# A nanobody against a secreted Streptomyces protein

One aspartate stood out on this target, a secreted protein from Streptomyces. It sat in an acidic loop, offering the starting nanobody both its charge and its backbone. All structures and binding effects described here were computed, and none was measured.

Target: MRLRRALLTLASALTLALSVSTSAYAEATGNFSYFADDNGVAVQHKLDDPPLNECVDVADDETVYVYKVQNTTDAYADVYENLTCGGTKTTLAPLSDEQPETLHIRSVRFRPTSTS

Starting nanobody: QVQLQESGGGLVQPGGSLRLSCAASGRTIRPKGMGWFRQAPGKGREFVASISWSGGSTDYTDSVKGRFTISRDNAKNTMYLQMNNLKPEDTATYYCARLGITTPSRRESYYLHWGQGTQVTVSS

This is the structural model for those sequences.
């Protein structure tokens, strides 16, 4: 009877450890927000818990851009002038303020902080 | 700009099948993943299935695994959802959507373009 209670307690602890997903290094935590013109109206968009080290296009094509970007993730956000993470790069620190409207981007890649 | 149009929705009996199509059109269609979402009346929009640009990687919500098959034909710029063994709980408006990345994603916020939706009704 004593061993059975101890085994159940250990199993519960192991279950909690297994519930910690191994995907932690694959995604940032937080959101990345930006504005895009949607049918002539400025609309805010958010990328929740974005993937690390993968280029995300946020503009529909090369004729449009997004603006007022803000990185409130725990990762660096490398934002790019062009689609597919091309052109001029600007790096936004984790938990940084909304950028000026003059910063125009088309894509973003999230890079982990130096703890890797 | 890319435009998406769903077709193939309708009324079907439980256990029946439907095939949805999503035609993409536009001046330049870049290689991106795509997916299907659905929204039942009074509920939020939920992920159904997603497919990579190449078609080699797919993801499905648990309730449709083994019954639904996502596919695509890049020569026709068309994505499909084959829905078999339909159940009343599959009743919803189905939306196709196009990602900003080449790989599958369950996250609604990663989809840049959305279709108008097509109704699927499964009734006994």
């Amino acid at each position: 009877m004593r061993l059975r209670r101890a085994l159940l307690t250990l199993a519960s602890a192991l279950t909690l450890a297994l519930s910690v997903s191994t995907s932690a290094y694959a995604e940032a935590t937080g959101n990345f927000s930006y504005f895009a013109d949607d049918n002539g109206v400025a609309v805010q968009h958010k990328l929740d818990d974005p993937p690390l080290n993968e280029c995300v296009d946020v503009a529909d094509d090369e004729t449009v851009y997004v603006y007022k970007v803000q990185n409130t993730t725990d990762a660096y956000a490398d934002v790019y002038e062009n689609l597919t993470c091309g052109g001029t790069k600007t790096t936004l620190a984790p938990l940084s303020d909304e950028q000026p409207e003059t910063l125009h981007i088309r894509s973003v890649r999230f890079r982990p902080t130096s703890t890797s | 700009q890319v435009q998406l149009q769903e077709s193939g929705g309708g009324l079907v009996q439980p256990g029946g099948s439907l095939r949805l199509s999503c035609a993409a059109s536009g001046r330049t269609i870049r290689p991106k993943g795509m997916g299907w979402f659905r929204q039942a009346p009074g509920k939020g929009r939920e992920f159904v299935a997603s497919i990579s640009w190449s078609g080699g990687s797919t993801d499905y919500t648990d309730s449709v695994k083994g019954r639904f098959t996502i596919s695509r034909d890049n020569a026709k710029n068309t994505m499909y959802l084959q829905m078999n063994n339909l159940k009343p709980e599959d009743t919803a408006t189905y939306y196709c959507a196009r990602l900003g990345i080449t790989t599958p994603s369950r996250r609604e916020s990663y989809y840049l373009h959305w279709g108008q939706g097509t109704q699927v009704t499964v009734s006994s």

Numbering runs sequentially along each chain. That target aspartate, Asp57, paired with the binder's Lys32 in CDR1 and Gly100 in CDR3. Each variant was compared with the reference, the best design up to that point.

## Tyrosine 110 to valine

My read on tyrosine 110 to valine was a probable loss in affinity. This CDR3 ring had rested against the target's Leu47, Pro50, Pro51 and Val56, and the variant had no reliable pose. Valine, short and branched, perhaps could neither span that patch nor offer a polar contact instead.

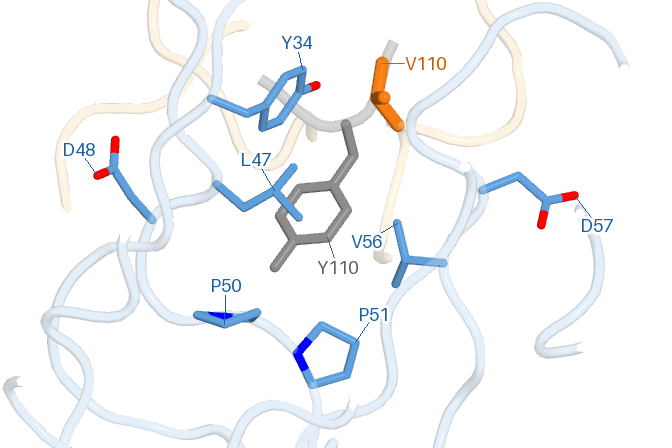
Tyrosine 110 (gray) to valine (orange), with target residues including Leu47, Pro50, Pro51 and Val56 in blue. Here and below, any dashes link polar atoms that lie close in one sampled model; the text goes by what most predictions agree on, which may be fewer bonds.

## Glycine 100 to threonine, tyrosine 110 to tryptophan

The mutant combining glycine 100 to threonine with tyrosine 110 to tryptophan was expected to bind less avidly than the reference. Gly100 had hydrogen bonded backbone to backbone with the target's Asp57, but now no convincing pose emerged. Either larger side chain might have crowded the interface.

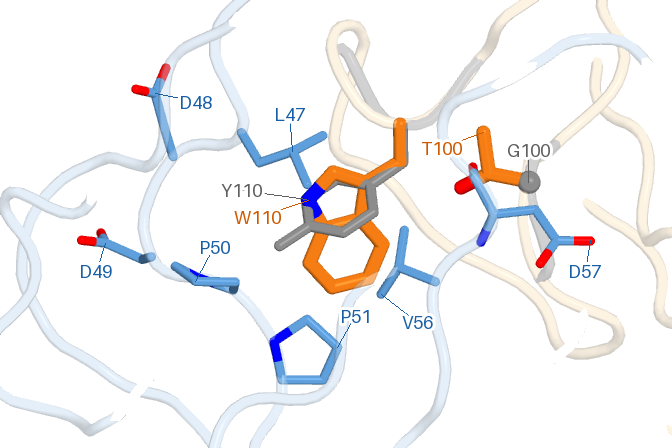
Glycine 100 to threonine and tyrosine 110 to tryptophan, overlaid on the earlier pose near target Leu47, Val56 and Asp57.

## Leucine 112 to proline

With leucine 112 changed to proline, predicted binding was worse. The leucine had leaned on the target's Val58, and the variant could not be placed with confidence. Proline plausibly sacrificed that hydrophobic contact while constraining the CDR3 backbone.

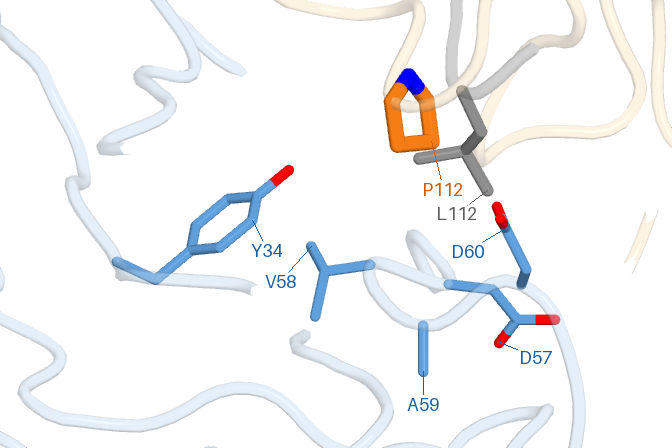
Leucine 112 to proline beside target Val58, Ala59 and Asp60.

## Lysine 32 to valine, arginine 107 to serine

I read lysine 32 to valine plus arginine 107 to serine as a probable gain in affinity, and both were carried forward. Lys32 had formed a salt bridge with the target's Asp57, and Arg107 with its Glu27 and Asp49. Neither replacement held a steady contact, but the binder's Arg30 took over at Asp57. Exposed salt bridges often yield little net energy, though neither substitution could be credited alone.

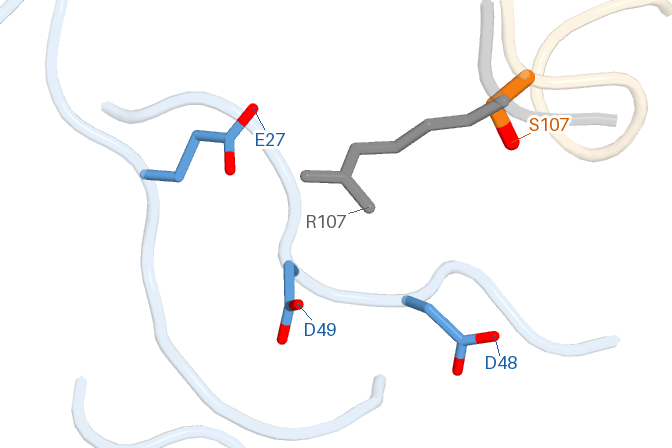
Arginine 107 to serine near target Glu27, Asp48 and Asp49.

## Isoleucine 101 to phenylalanine

The isoleucine 101 to phenylalanine mutant was predicted to bind more avidly and became the reference. Both side chains lay against the target's Glu54 and Val56, so the broader ring presumably covered that surface better. The gain came despite the binder's His113 losing its packing against target Asp60.

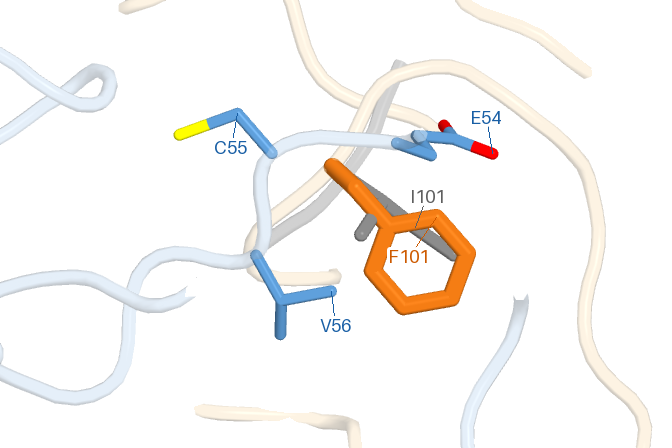
Isoleucine 101 to phenylalanine beside target Glu54, Cys55 and Val56.

## Arginine 30 to tyrosine

Under arginine 30 to tyrosine, modelled binding was worse. The salt bridge to the target's Asp57 became a hydrogen bond, and packing shifted from its Leu83 to Thr84. With the binder's Lys32 already gone, the aspartate probably missed a charged partner.

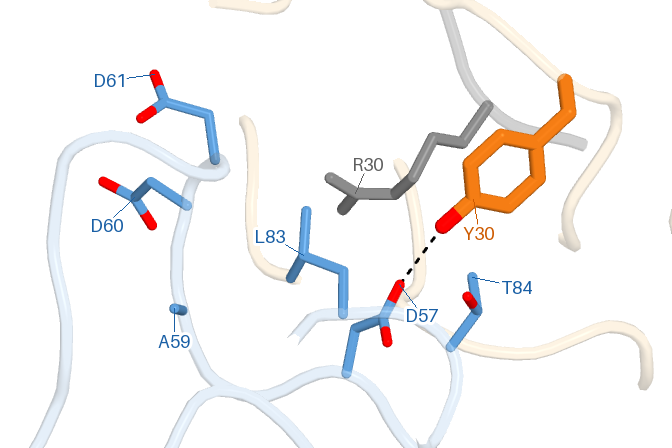
Arginine 30 to tyrosine near target Asp57, Leu83 and Thr84.

## Phenylalanine 101 to arginine

Phenylalanine 101 to arginine looked like a large loss in predicted affinity. The ring had covered the target's Glu54 and Val56, whereas the arginine variant found no dependable pose. Despite the nearby acid, this position seemed to need nonpolar surface.

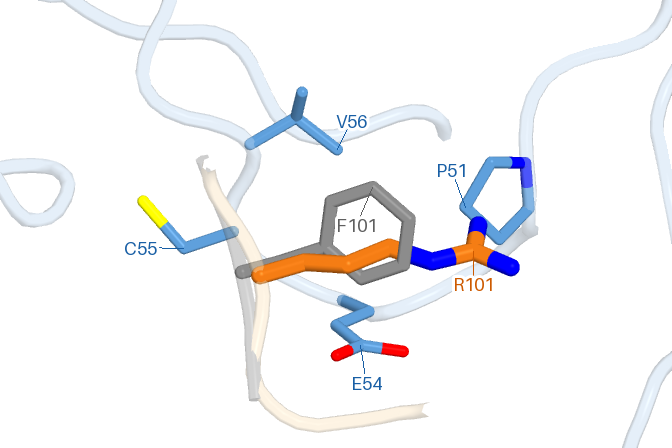
Phenylalanine 101 to arginine, overlaid on the earlier pose near target Pro51, Glu54 and Val56.

## Tyrosine 110 to arginine

The tyrosine 110 to arginine mutant was expected to bind far less avidly. By now the tyrosine both covered its hydrophobic patch and hydrogen bonded to the backbone of the target's Asp48. Arginine left the pose uncertain, perhaps because a long, charged side chain was hard to accommodate beside that patch.

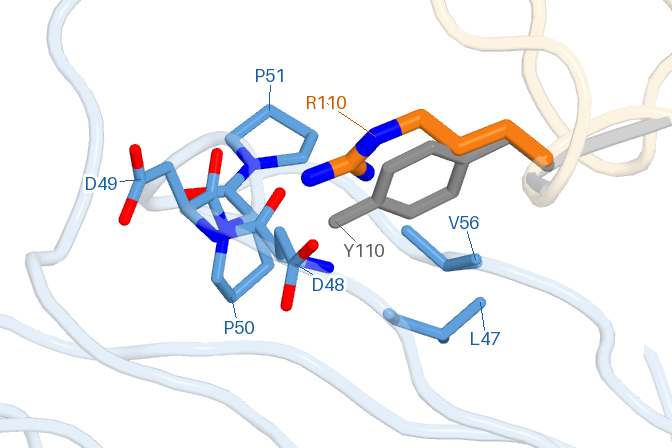
Tyrosine 110 to arginine, overlaid on the earlier pose near target Leu47, Asp48 and Pro50.

## Tyrosine 110 to asparagine

With tyrosine 110 changed to asparagine, predicted binding was far better, making this the reference. Asparagine gave up the target's Pro50, Pro51 and Val56, but kept the Asp48 backbone bond and nestled against Leu47 and Asp48. The binder's Ser107 and Ser109 gained hydrogen bonds to Asp48, and its Thr102 settled against target Glu54 as Phe101 left that residue.

I inferred that a compact polar side chain let CDR3 reseat itself. Valine had been small too, but its side chain could not hydrogen bond.

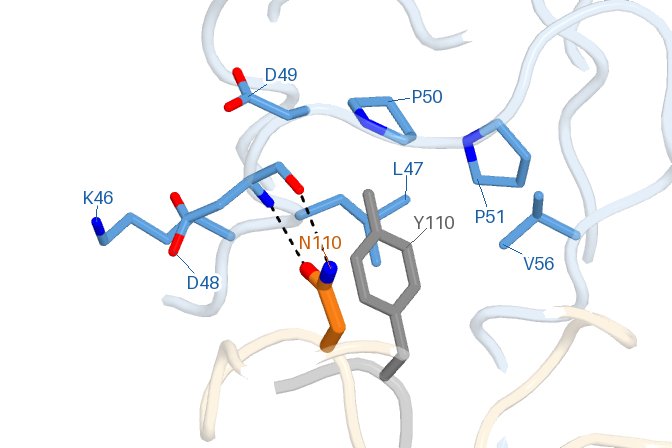
Tyrosine 110 to asparagine beside target Leu47, Asp48, Pro50 and Pro51.

## Phenylalanine 101 to leucine, threonine 102 to asparagine

My read on phenylalanine 101 to leucine with threonine 102 to asparagine was a probable large loss in affinity. Phe101 had lain on the target's Pro51 and Val56, while Thr102 held its Glu54 through backbone and side chain. No trustworthy pose remained. Losing the ring may have mattered, but the pairing left the cause open.

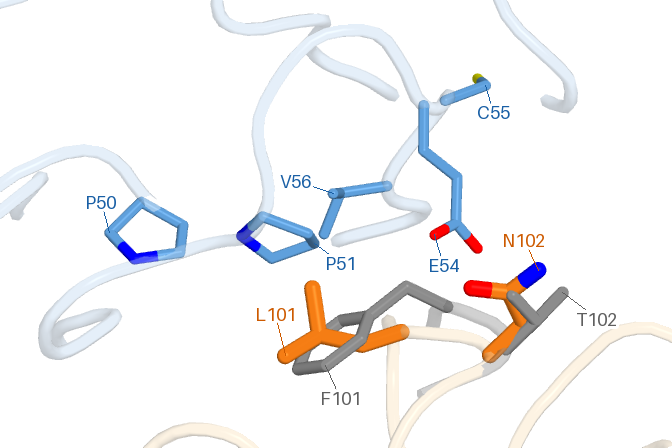
Phenylalanine 101 to leucine and threonine 102 to asparagine, overlaid on the earlier pose near target Pro51, Glu54 and Val56.

## Threonine 102 to tyrosine, threonine 103 to isoleucine

The mutant carrying threonine 102 to tyrosine and threonine 103 to isoleucine was predicted to bind less avidly. Tyr102 retained the backbone bond and packing with the target's Glu54 but lost the side-chain hydrogen bond. Ile103 still touched target Tyr25 and also reached Pro51. The added bulk may have fitted poorly at either position.

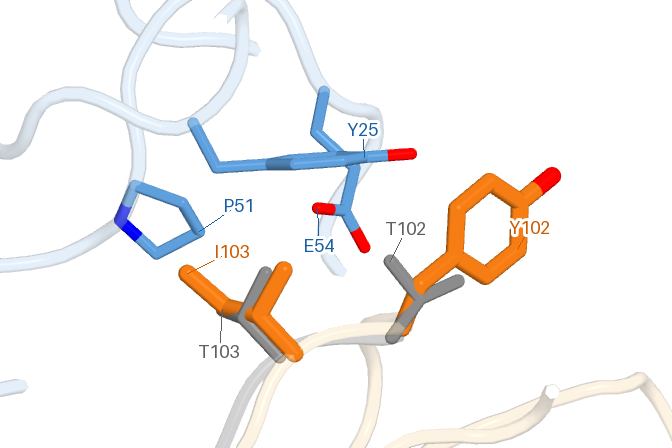
Threonine 102 to tyrosine and threonine 103 to isoleucine near target Tyr25, Pro51 and Glu54.

## Serine 107 to glycine

Under serine 107 to glycine, computed binding was far worse. The hydrogen bond to the target's Asp48 vanished, as did the packing of the binder's Asn110 against that residue. The hydroxyl probably anchored this part of CDR3, and glycine may also have loosened the loop.

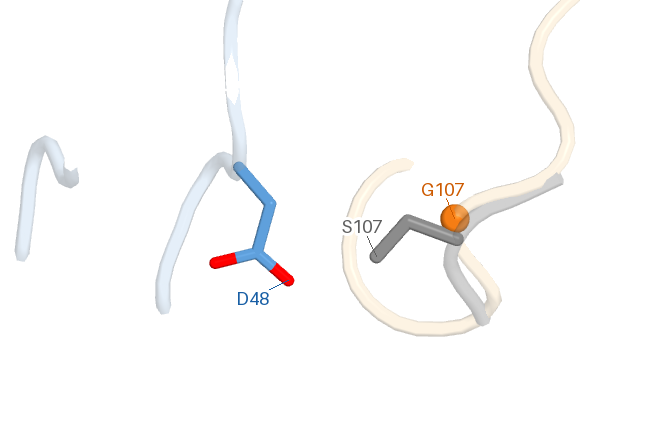
Serine 107 to glycine beside target Asp48.

## Serine 57 to tyrosine

Changing the binder's serine 57 to tyrosine probably made no real difference to predicted affinity. This CDR2 serine had lacked a steady partner, and the ring reached the target's Ala24. That contact apparently added little, and serine stayed.

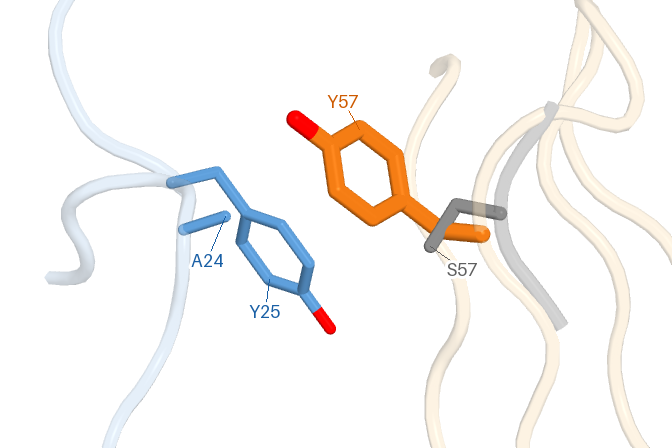
Binder serine 57 to tyrosine near target Ala24 and Tyr25.

## Isoleucine 29 to serine

The isoleucine 29 to serine mutant was expected to bind much as the reference did, and was not kept. Neither residue steadily engaged the target from this CDR1 position. The binder's Asn110 stopped packing against target Asp48, at no evident cost.

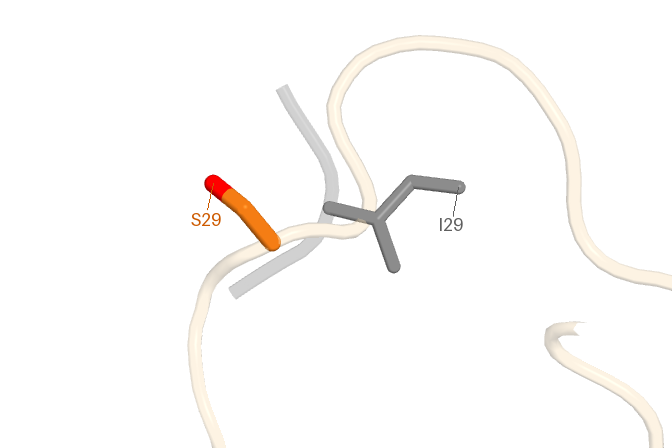
Isoleucine 29 to serine, with the old binder overlaid on the new pose and no target residue close enough to draw.

## Threonine 102 to methionine

With threonine 102 changed to methionine, predicted binding was essentially unaffected, and threonine stayed. Only the backbone bond to the target's Glu54 survived here, while the binder's Phe101 regained contact with that glutamate. The threonine hydroxyl thus seemed dispensable, so its loss alone hardly explained the earlier double substitutions.

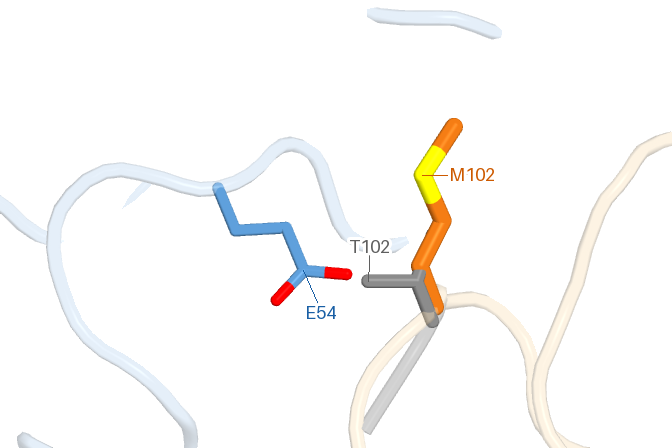
Threonine 102 to methionine beside target Glu54.

## Tryptophan 53 to glycine

I read tryptophan 53 to glycine as a probable gain in affinity, and it was kept. Neither residue at this CDR2 position made steady contact with the target. The binder's Phe101 gained packing against target Glu54, while its Asn110 lost packing against Asp48. These shifts did not clearly explain the gain.

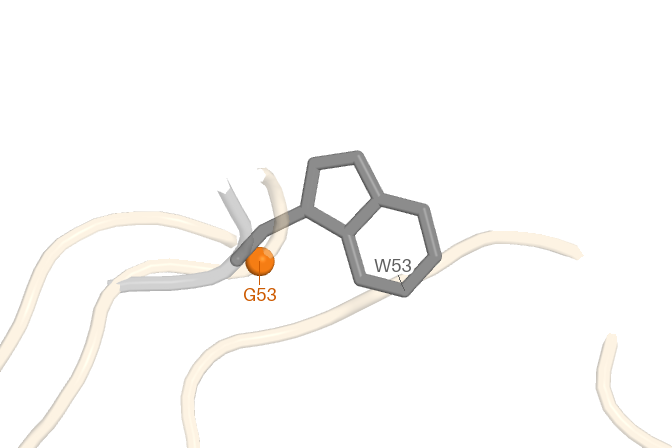
Tryptophan 53 to glycine, with no target residue close enough to draw.

## What the predictions favored

That variant was the best overall, with a confidently modelled interface and far better predicted binding than the start. It carried Val32, Gly53, Phe101, Ser107 and Asn110.

Final nanobody: QVQLQESGGGLVQPGGSLRLSCAASGRTIRPVGMGWFRQAPGKGREFVASISGSGGSTDYTDSVKGRFTISRDNAKNTMYLQMNNLKPEDTATYYCARLGFTTPSRSESNYLHWGQGTQVTVSS

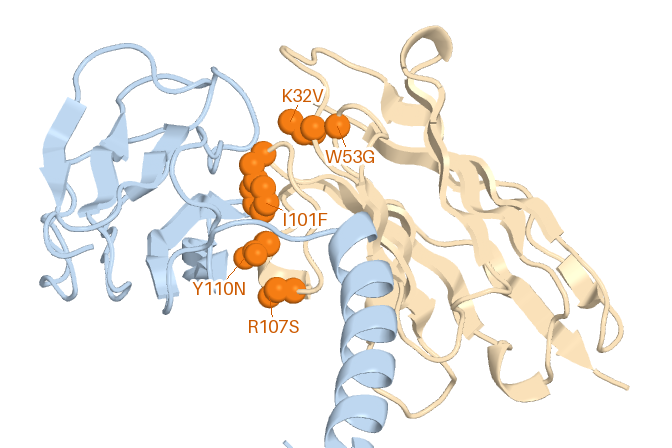
The final complex, with the target pale blue, the binder pale orange and side chains that differ from the start as orange spheres.

CDR3 carried most of the interface. The predictions favored small polar side chains around the target's Asp48, supplied by the binder's Ser107, Ser109 and Asn110. They favored an aromatic ring at binder position 101, over target Pro51, Glu54 and Val56, and leucine rather than proline at 112, against target Val58. Binder Gly100 and Thr102 provided backbone bonds to target Asp57 and Glu54, with some side-chain freedom at 102.

Positive charge was favored at binder Arg30, opposite target Asp57, but the site's acidity was no general invitation to add more. The predictions argued against arginine at binder positions 101 and 110, valine at 110, glycine at 107, and enlarging 102 and 103 together.